# Designing a nanobody against a DUF4398 domain

The target is a DUF4398 domain-containing protein from Verrucomicrobiaceae.

Target sequence: MKQILIIACTFLFVACGPDRARLRTELQSIEAEMVQLRIAAEQQRAQMDQAEFNVFIGSFAAGYGATSGDYELAKDGVGTAVDSSRQYDVSKYSHEQLKQRYDTLATRRTEIVTQLN

Starting nanobody, numbered sequentially along its chain: EVQLVESGGGLVQAGESLRLSCAASGSTSSIILMGWYRQPPGKQREGVAAIQIGDSIRYAESVKGRFAISKANAKNTVYLQMNSLRPEDTAVYYCKVQVRGGDYWGQGTQVTVSS

All structures and binding effects described here are computed predictions, not measurements.

## CDR2 and its neighbouring loops

The binder's Ser56 rests against target Phe56, and its Arg58 lies along target Glu52, Phe53 and Phe56, forming a salt bridge with the glutamate. Is it true that S56G with R58K would leave binding unaffected?

No, predicted binding rises, and this mutant becomes the working design. Gly56 only grazes the target, while Lys58 keeps the same neighbours without the salt bridge. That bridge seems dispensable, though the contacts don't explain the gain.

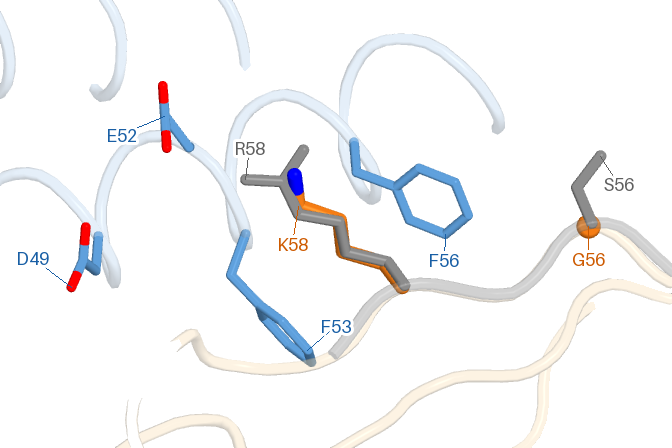
R58K and S56G beside target Asp49, Glu52, Phe53 and Phe56, with old side chains in gray, new ones in orange and target residues in blue. In every panel, a dashed line is a polar contact in that particular model; the text goes by what most predictions agree on, which may be fewer bonds.

In CDR1, Ile32 meets target Phe60, Tyr64 and Leu73, and Leu33 meets target Ile57. The binder's own Ile57 just brushes target Phe56. How do I32L, L33F and I57L together affect recognition?

Predicted recognition suffers badly. Leu32 loses target Phe60, Phe33 spreads across target Phe56, Ile57 and Phe60, and Leu57 stays peripheral. The larger ring may crowd the target helix, or the change in branching at 32 may spoil the fit.

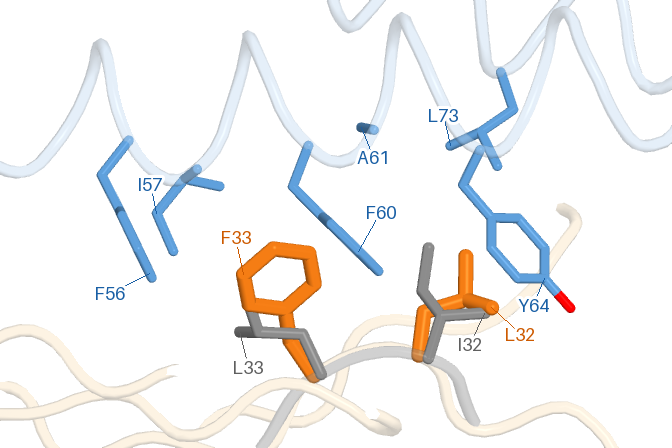
I32L and L33F with target Phe56, Ile57, Phe60, Tyr64 and Leu73.

The binder's Gly56 and Val99 make only glancing contact with target Phe56 and Leu73, respectively. Does the G56P and V99I mutant retain less affinity than the working design?

Yes, it is predicted to retain less. Pro56 settles against target Phe56 and Phe60, while Ile99 finds no lasting partner. Proline restricts the backbone, which may cost the CDR2 turn more than the added contact repays.

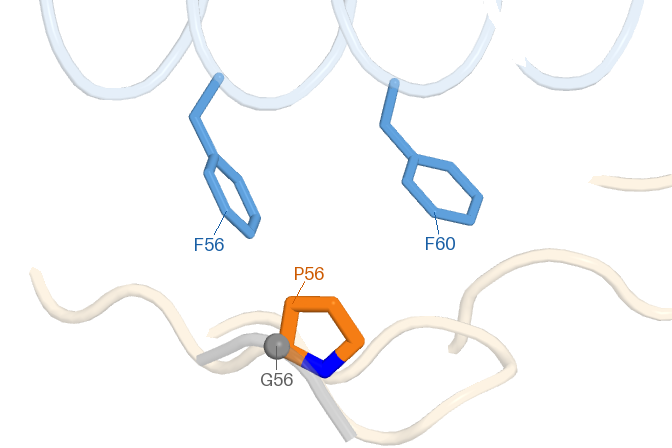
G56P next to target Phe56 and Phe60.

Gln52 in CDR2 lies against target Phe56 and Phe60, while Gly102 in CDR3 has no consistent contact. Would Q52L with G102A leave binding unaffected?

Yes, predicted binding is essentially unchanged, and neither swap is kept. Leu52 touches the same rings, Ala102 stays off the target, and the binder's Lys58 loses target Glu52. Leucine ought to suit an aromatic surface, but this pairing shows no net benefit.

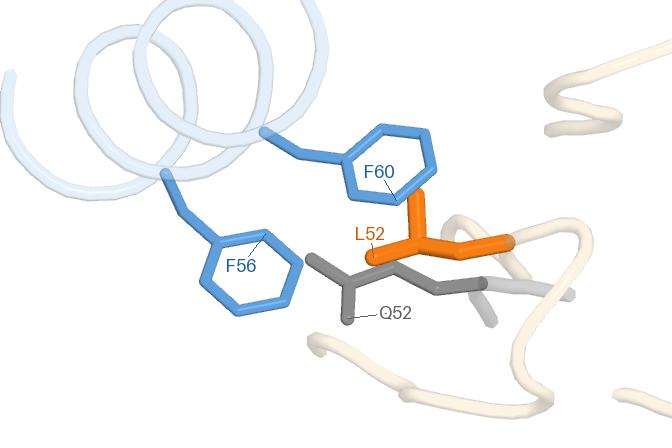
Q52L next to target Phe56 and Phe60.

## The target's Asp70 loop and aromatic helix

The binder's Lys58 runs along target Glu52, Phe53 and Phe56, and Arg100 in CDR3 leans on Asp70 in a target loop. What do K58R and R100Y do to recognition?

It falls sharply in the prediction. Arg58 restores the salt bridge to target Glu52, and Tyr100 reaches target Tyr64, Asp70 and Leu73, so the contacts alone don't explain the loss. Removing a positive charge near the aspartate or fitting in a rigid ring could be costly, and the return to arginine may contribute.

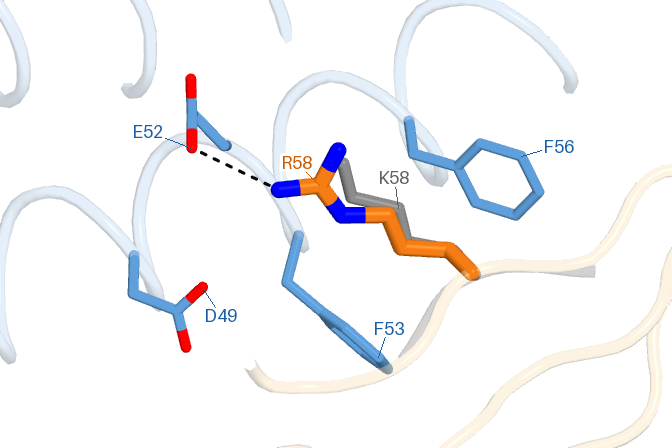
K58R among target Asp49, Glu52, Phe53 and Phe56.

The binder still has Gln52 on target Phe56 and Phe60, and Arg100 on target Asp70. Does a mutant with Q52K and R100Q hold less affinity than the working design?

Yes, its computed affinity is lower. Lys52 keeps only target Phe60, which the binder's Leu33 now also touches, and Gln100 stays on the aspartate. Plausibly, a charge is unwelcome among the rings, or is missed beside the acidic loop.

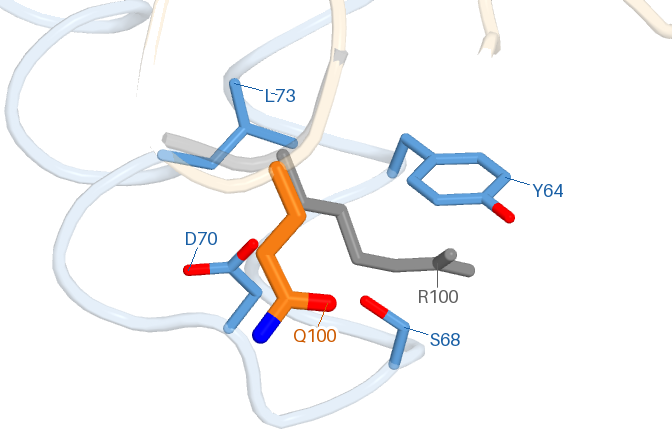
R100Q with target Tyr64, Ser68, Asp70 and Leu73.

The binder's Ile32 spans target Phe60, Tyr64 and Leu73, and its Gln52 covers target Phe56 and Phe60. Is it true that trimming both, with I32V and Q52A, would leave binding unaffected?

Yes, modelled binding is about the same, and the working design stands. Val32 gives up target Leu73, and Ala52 gives up target Phe56. Both remain nonpolar and still touch target Phe60, which may be enough.

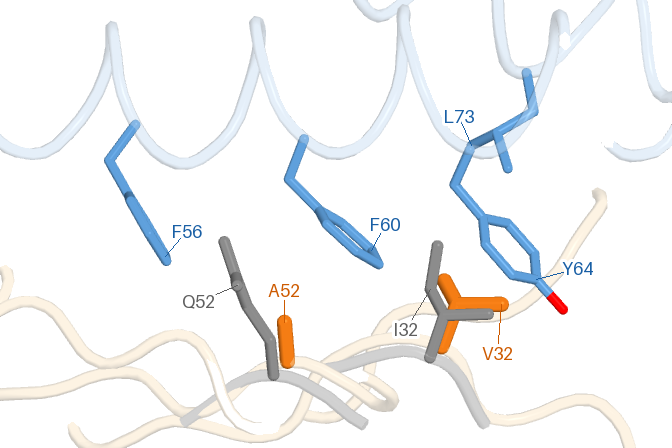
I32V and Q52A with target Phe56, Phe60, Tyr64 and Leu73.

Asp103 in CDR3 has no regular partner on the target, whereas the binder's Gln52 sits on target Phe56 and Phe60. How does recognition respond to Q52L with D103T?

Predicted recognition improves, and both swaps join the working design. Leu52 covers the same rings, and Thr103 makes no lasting contact. The binder's Ile32, Ala50 and Lys58 lose target Leu73, Phe53 and Glu52, respectively. Since Q52L is neutral alongside G102A, D103T may be helping, perhaps by removing negative charge near an acidic target surface, but neither swap is tested alone.

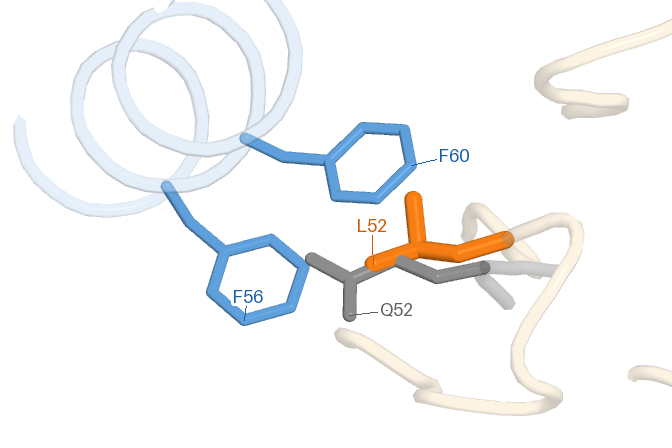
Q52L against target Phe56 and Phe60.

The binder's Leu52 now rests on target Phe56 and Phe60, while its Arg100 touches target Asp70 and hydrogen bonds to the backbone of target Ser68. Does the L52Y and R100G mutant retain less affinity?

Yes, it is predicted to retain far less. Tyr52 keeps both rings, but Gly100 loses the hydrogen bond and only skims target Asp70 and Leu73. The cost could come from placing tyrosine's hydroxyl in a nonpolar patch, from losing the arginine in this setting, or both.

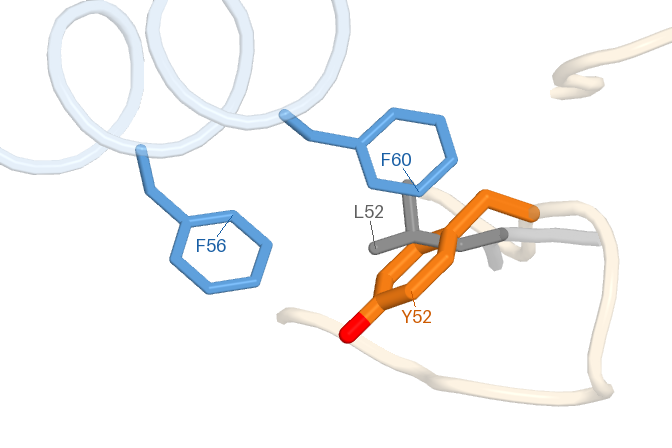
L52Y beside target Phe56 and Phe60.

## CDR2 along the target helix

The binder's Tyr59 lightly brushes target Phe53, while its Leu52 occupies the patch formed by target Phe56 and Phe60. Would L52I with Y59R leave binding as it is?

Yes, computed binding hardly moves, and neither swap is carried forward. Ile52 holds the same rings, Arg59 stays marginal, and the binder's Leu33 picks up target Phe60. Position 52 appears to accept either aliphatic shape, and 59 is probably too peripheral to matter much.

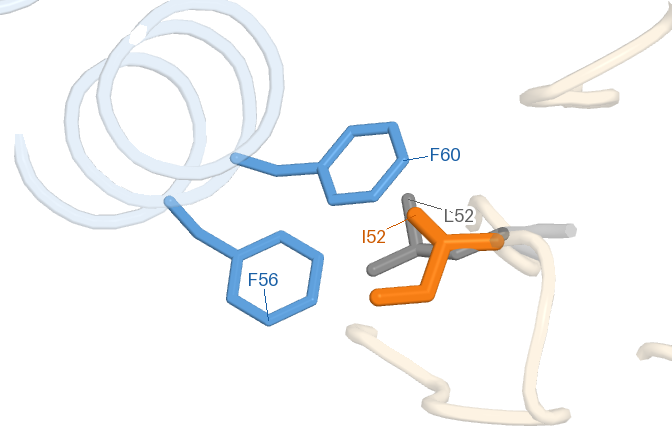
L52I beside target Phe56 and Phe60.

Next to Leu52 and its aromatic partners, the binder's Ile53 leans on target Tyr64. What is the effect on recognition of exchanging the two, with L52I and I53L?

Recognition looks essentially the same in the prediction, so the working design stays. Both positions keep their partners, while the binder's Leu33 gains target Phe60 and its Ala50 gains target Phe53. Preserving size and hydrophobicity seems to matter more here than branching.

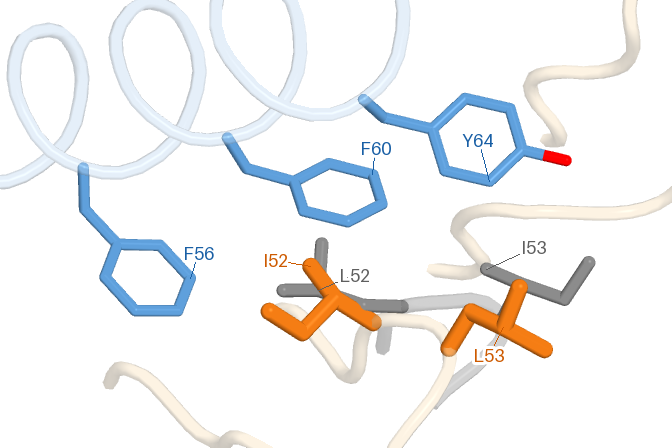
L52I and I53L with target Phe56, Phe60 and Tyr64.

## The aromatic face and its acidic edge

The binder's Gly56 now makes no consistent contact. Its Arg100 engages target Ser68 and Asp70, and its Gly101 grazes that aspartate. Does a mutant with G56F, R100G and G101S retain less affinity than the working design?

No, it is predicted to hold more, and all three swaps are kept. The binder's new Phe56 meets target Phe60, Ser101 reaches target Glu72, and Gly100 only skims the surface. The binder's Ile32 trades target Phe60 for Leu73, and its Leu52 adds target Ile57. R100G also appears in the much poorer L52Y mutant, so its company seems to matter: the new aromatic and polar contacts may outweigh the lost arginine.

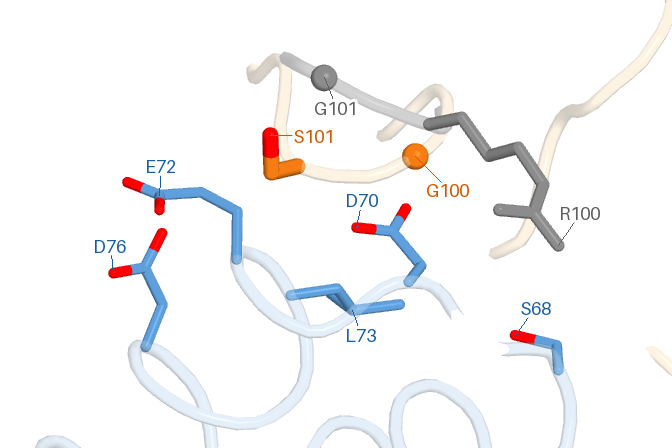
G101S and R100G near target Ser68, Asp70, Glu72, Leu73 and Asp76.

In CDR2, Ile53 now touches target Phe60 and Tyr64, and Lys58 lies across target Phe53 and Phe56. Is it true that I53F with K58P would leave binding unaffected?

No, predicted binding drops. Both replacements keep the same partners, and the binder's Glu61 is no longer close to the like charge of target Glu52, so the contacts offer no clear explanation. Proline may disturb the binder's strand, or the ring at 53 may fit awkwardly.

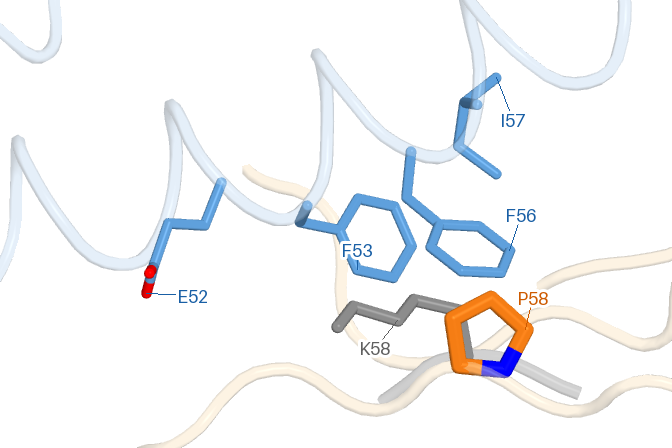
K58P with target Glu52, Phe53, Phe56 and Ile57.

The binder's Leu33 contacts target Ile57, its Phe56 contacts target Phe60, and its Gly100 brushes target Asp70 and Leu73. How do L33F, F56M and G100L change recognition?

Modelled recognition suffers. Phe33 adds target Phe60, Met56 stays on that ring, and Leu100 meets target Asp70. Nearby, the binder's Ile32 moves from target Leu73 to Phe60, and its Gln98 takes up that leucine. Its Leu52 and Ser101 lose target Ile57 and Glu72, respectively. Crowding around the ring could be responsible, as could a greasy side chain against a carboxylate.

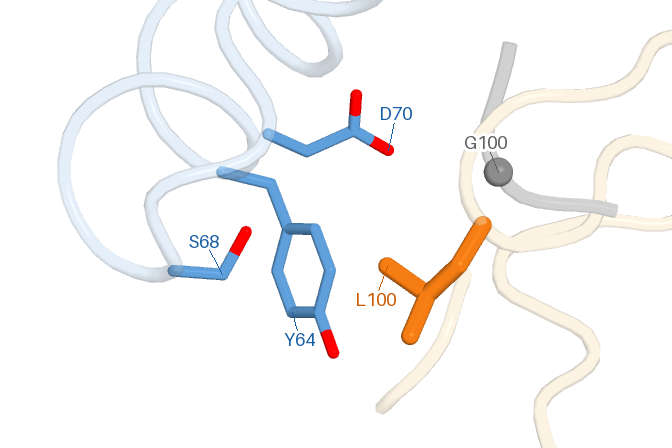
G100L near target Tyr64, Ser68 and Asp70.

The binder's Leu52 nestles among target Phe56, Ile57 and Phe60, while its Gln98 just reaches target Leu73. Does the L52G and Q98I mutant have less affinity than the working design?

Yes, its predicted affinity is lower. Gly52 merely grazes target Phe60, and Ile98 makes only faint contact with target Ile57 and Leu73. Target Phe60 gains the binder's Leu33 but loses its Ile53, and the binder's Ser101 leaves target Glu72. Removing the leucine probably opens a gap in the hydrophobic patch.

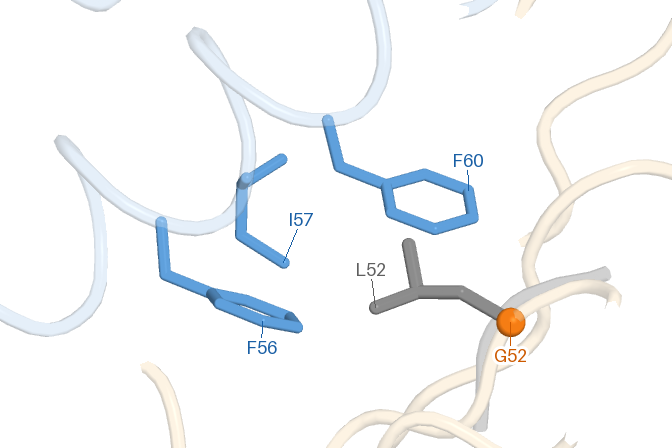
L52G with target Phe56, Ile57 and Phe60.

The binder's Lys58 lies over target Phe53 and Phe56, and its Ser101 sits against target Glu72. Would binding be unaffected by K58T with S101D?

No, it is expected to drop. Thr58 keeps both rings, but Asp101 has no stable contact, and the binder's Ile32 loses target Leu73. Both swaps make the binder more negative, which likely suits this acidic surface poorly.

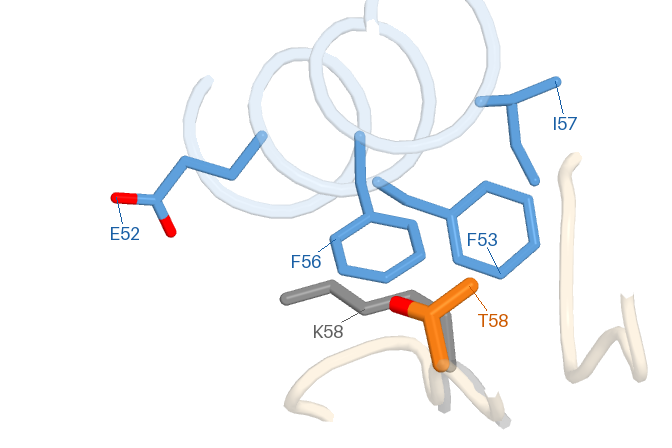
K58T with target Glu52, Phe53, Phe56 and Ile57.

## CDR1 and CDR2 around target Phe60

The binder's Leu33 touches target Ile57, its Leu52 touches target Phe56, Ile57 and Phe60, and its own Phe56 touches target Phe60. What happens to recognition with L33I, L52F and F56G?

It looks essentially the same in the model, and the swaps are not adopted. Ile33 shifts to target Phe60, Phe52 keeps leucine's partners, and Gly56 falls out of contact. A ring at 52 may make up for the one removed at 56.

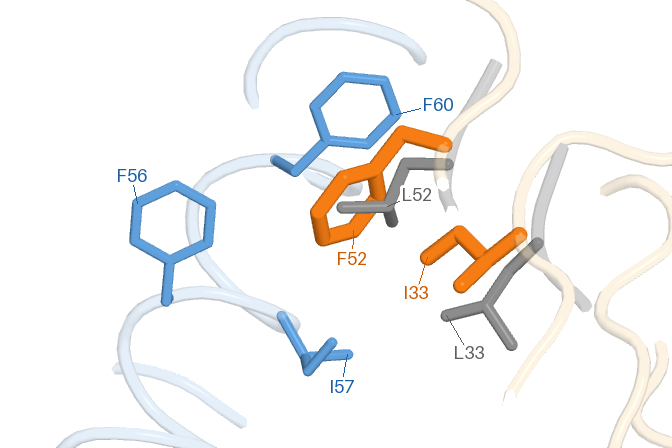
L52F and L33I beside target Phe56, Ile57 and Phe60.

The binder's Ile32 rests on target Tyr64 and Leu73, and its Ile53 on target Phe60 and Tyr64. Does the I32S and I53G mutant retain less affinity than the working design?

Yes, computed affinity is lower. Ser32 keeps only the tyrosine, and Gly53 scarcely reaches target Phe60. The likely cost is the loss of nonpolar cover over the target's rings.

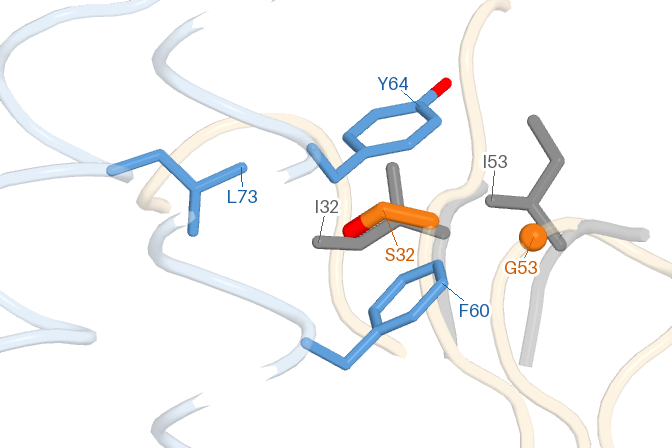
I32S and I53G with target Phe60, Tyr64 and Leu73.

## The whole interface

The best design overall carries Q52L, S56F, R58K, R100G, G101S and D103T. It is predicted to bind far better than the starting nanobody, though confidence in its modelled interface is only moderate.

Final sequence: EVQLVESGGGLVQAGESLRLSCAASGSTSSIILMGWYRQPPGKQREGVAAILIGDFIKYAESVKGRFAISKANAKNTVYLQMNSLRPEDTAVYYCKVQVGSGTYWGQGTQVTVSS

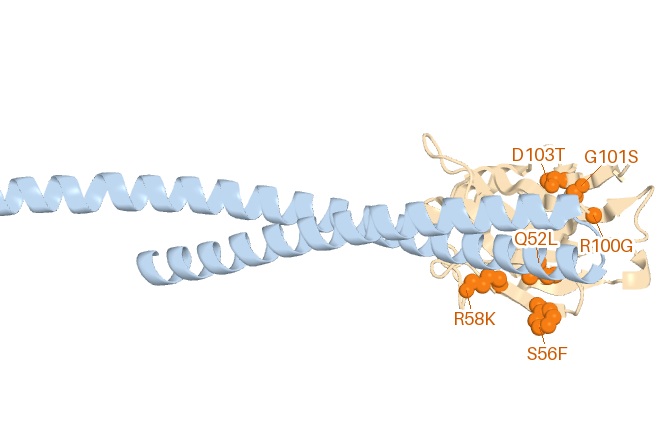
The final complex, with the target in pale blue, the binder in pale orange and side chains that differ from the start as orange spheres.

## What this target wants from a binder

The predictions favor hydrophobic cover for the target's helical Phe53, Phe56, Ile57, Phe60 and Tyr64, along with nearby Leu73. The binder supplies it through aliphatic residues at 32, 33, 52 and 53, a phenylalanine at 56 and the long stem of Lys58. Position 52 also tolerates isoleucine, phenylalanine or alanine in the combinations tried. In the framework, Tyr37 meets target Phe53, Glu46 and Gly47 meet target Gln50, and Glu61 meets target Asp49, though no mutant tests these positions.

Near target Asp70 and Glu72, the favored CDR3 has small, uncharged Gly100 and Ser101, with neutral Thr103 away from the contact surface. The starting salt bridges appear unnecessary.

Because every mutant combines swaps, the warnings are inferences. The predictions disfavor designs with phenylalanine at binder position 33, proline at 56 or 58, lysine or tyrosine at 52, tyrosine or leucine at 100, or aspartate at 101. They favor keeping nonpolar side chains at 32, 52 and 53 over cutting them back to serine or glycine.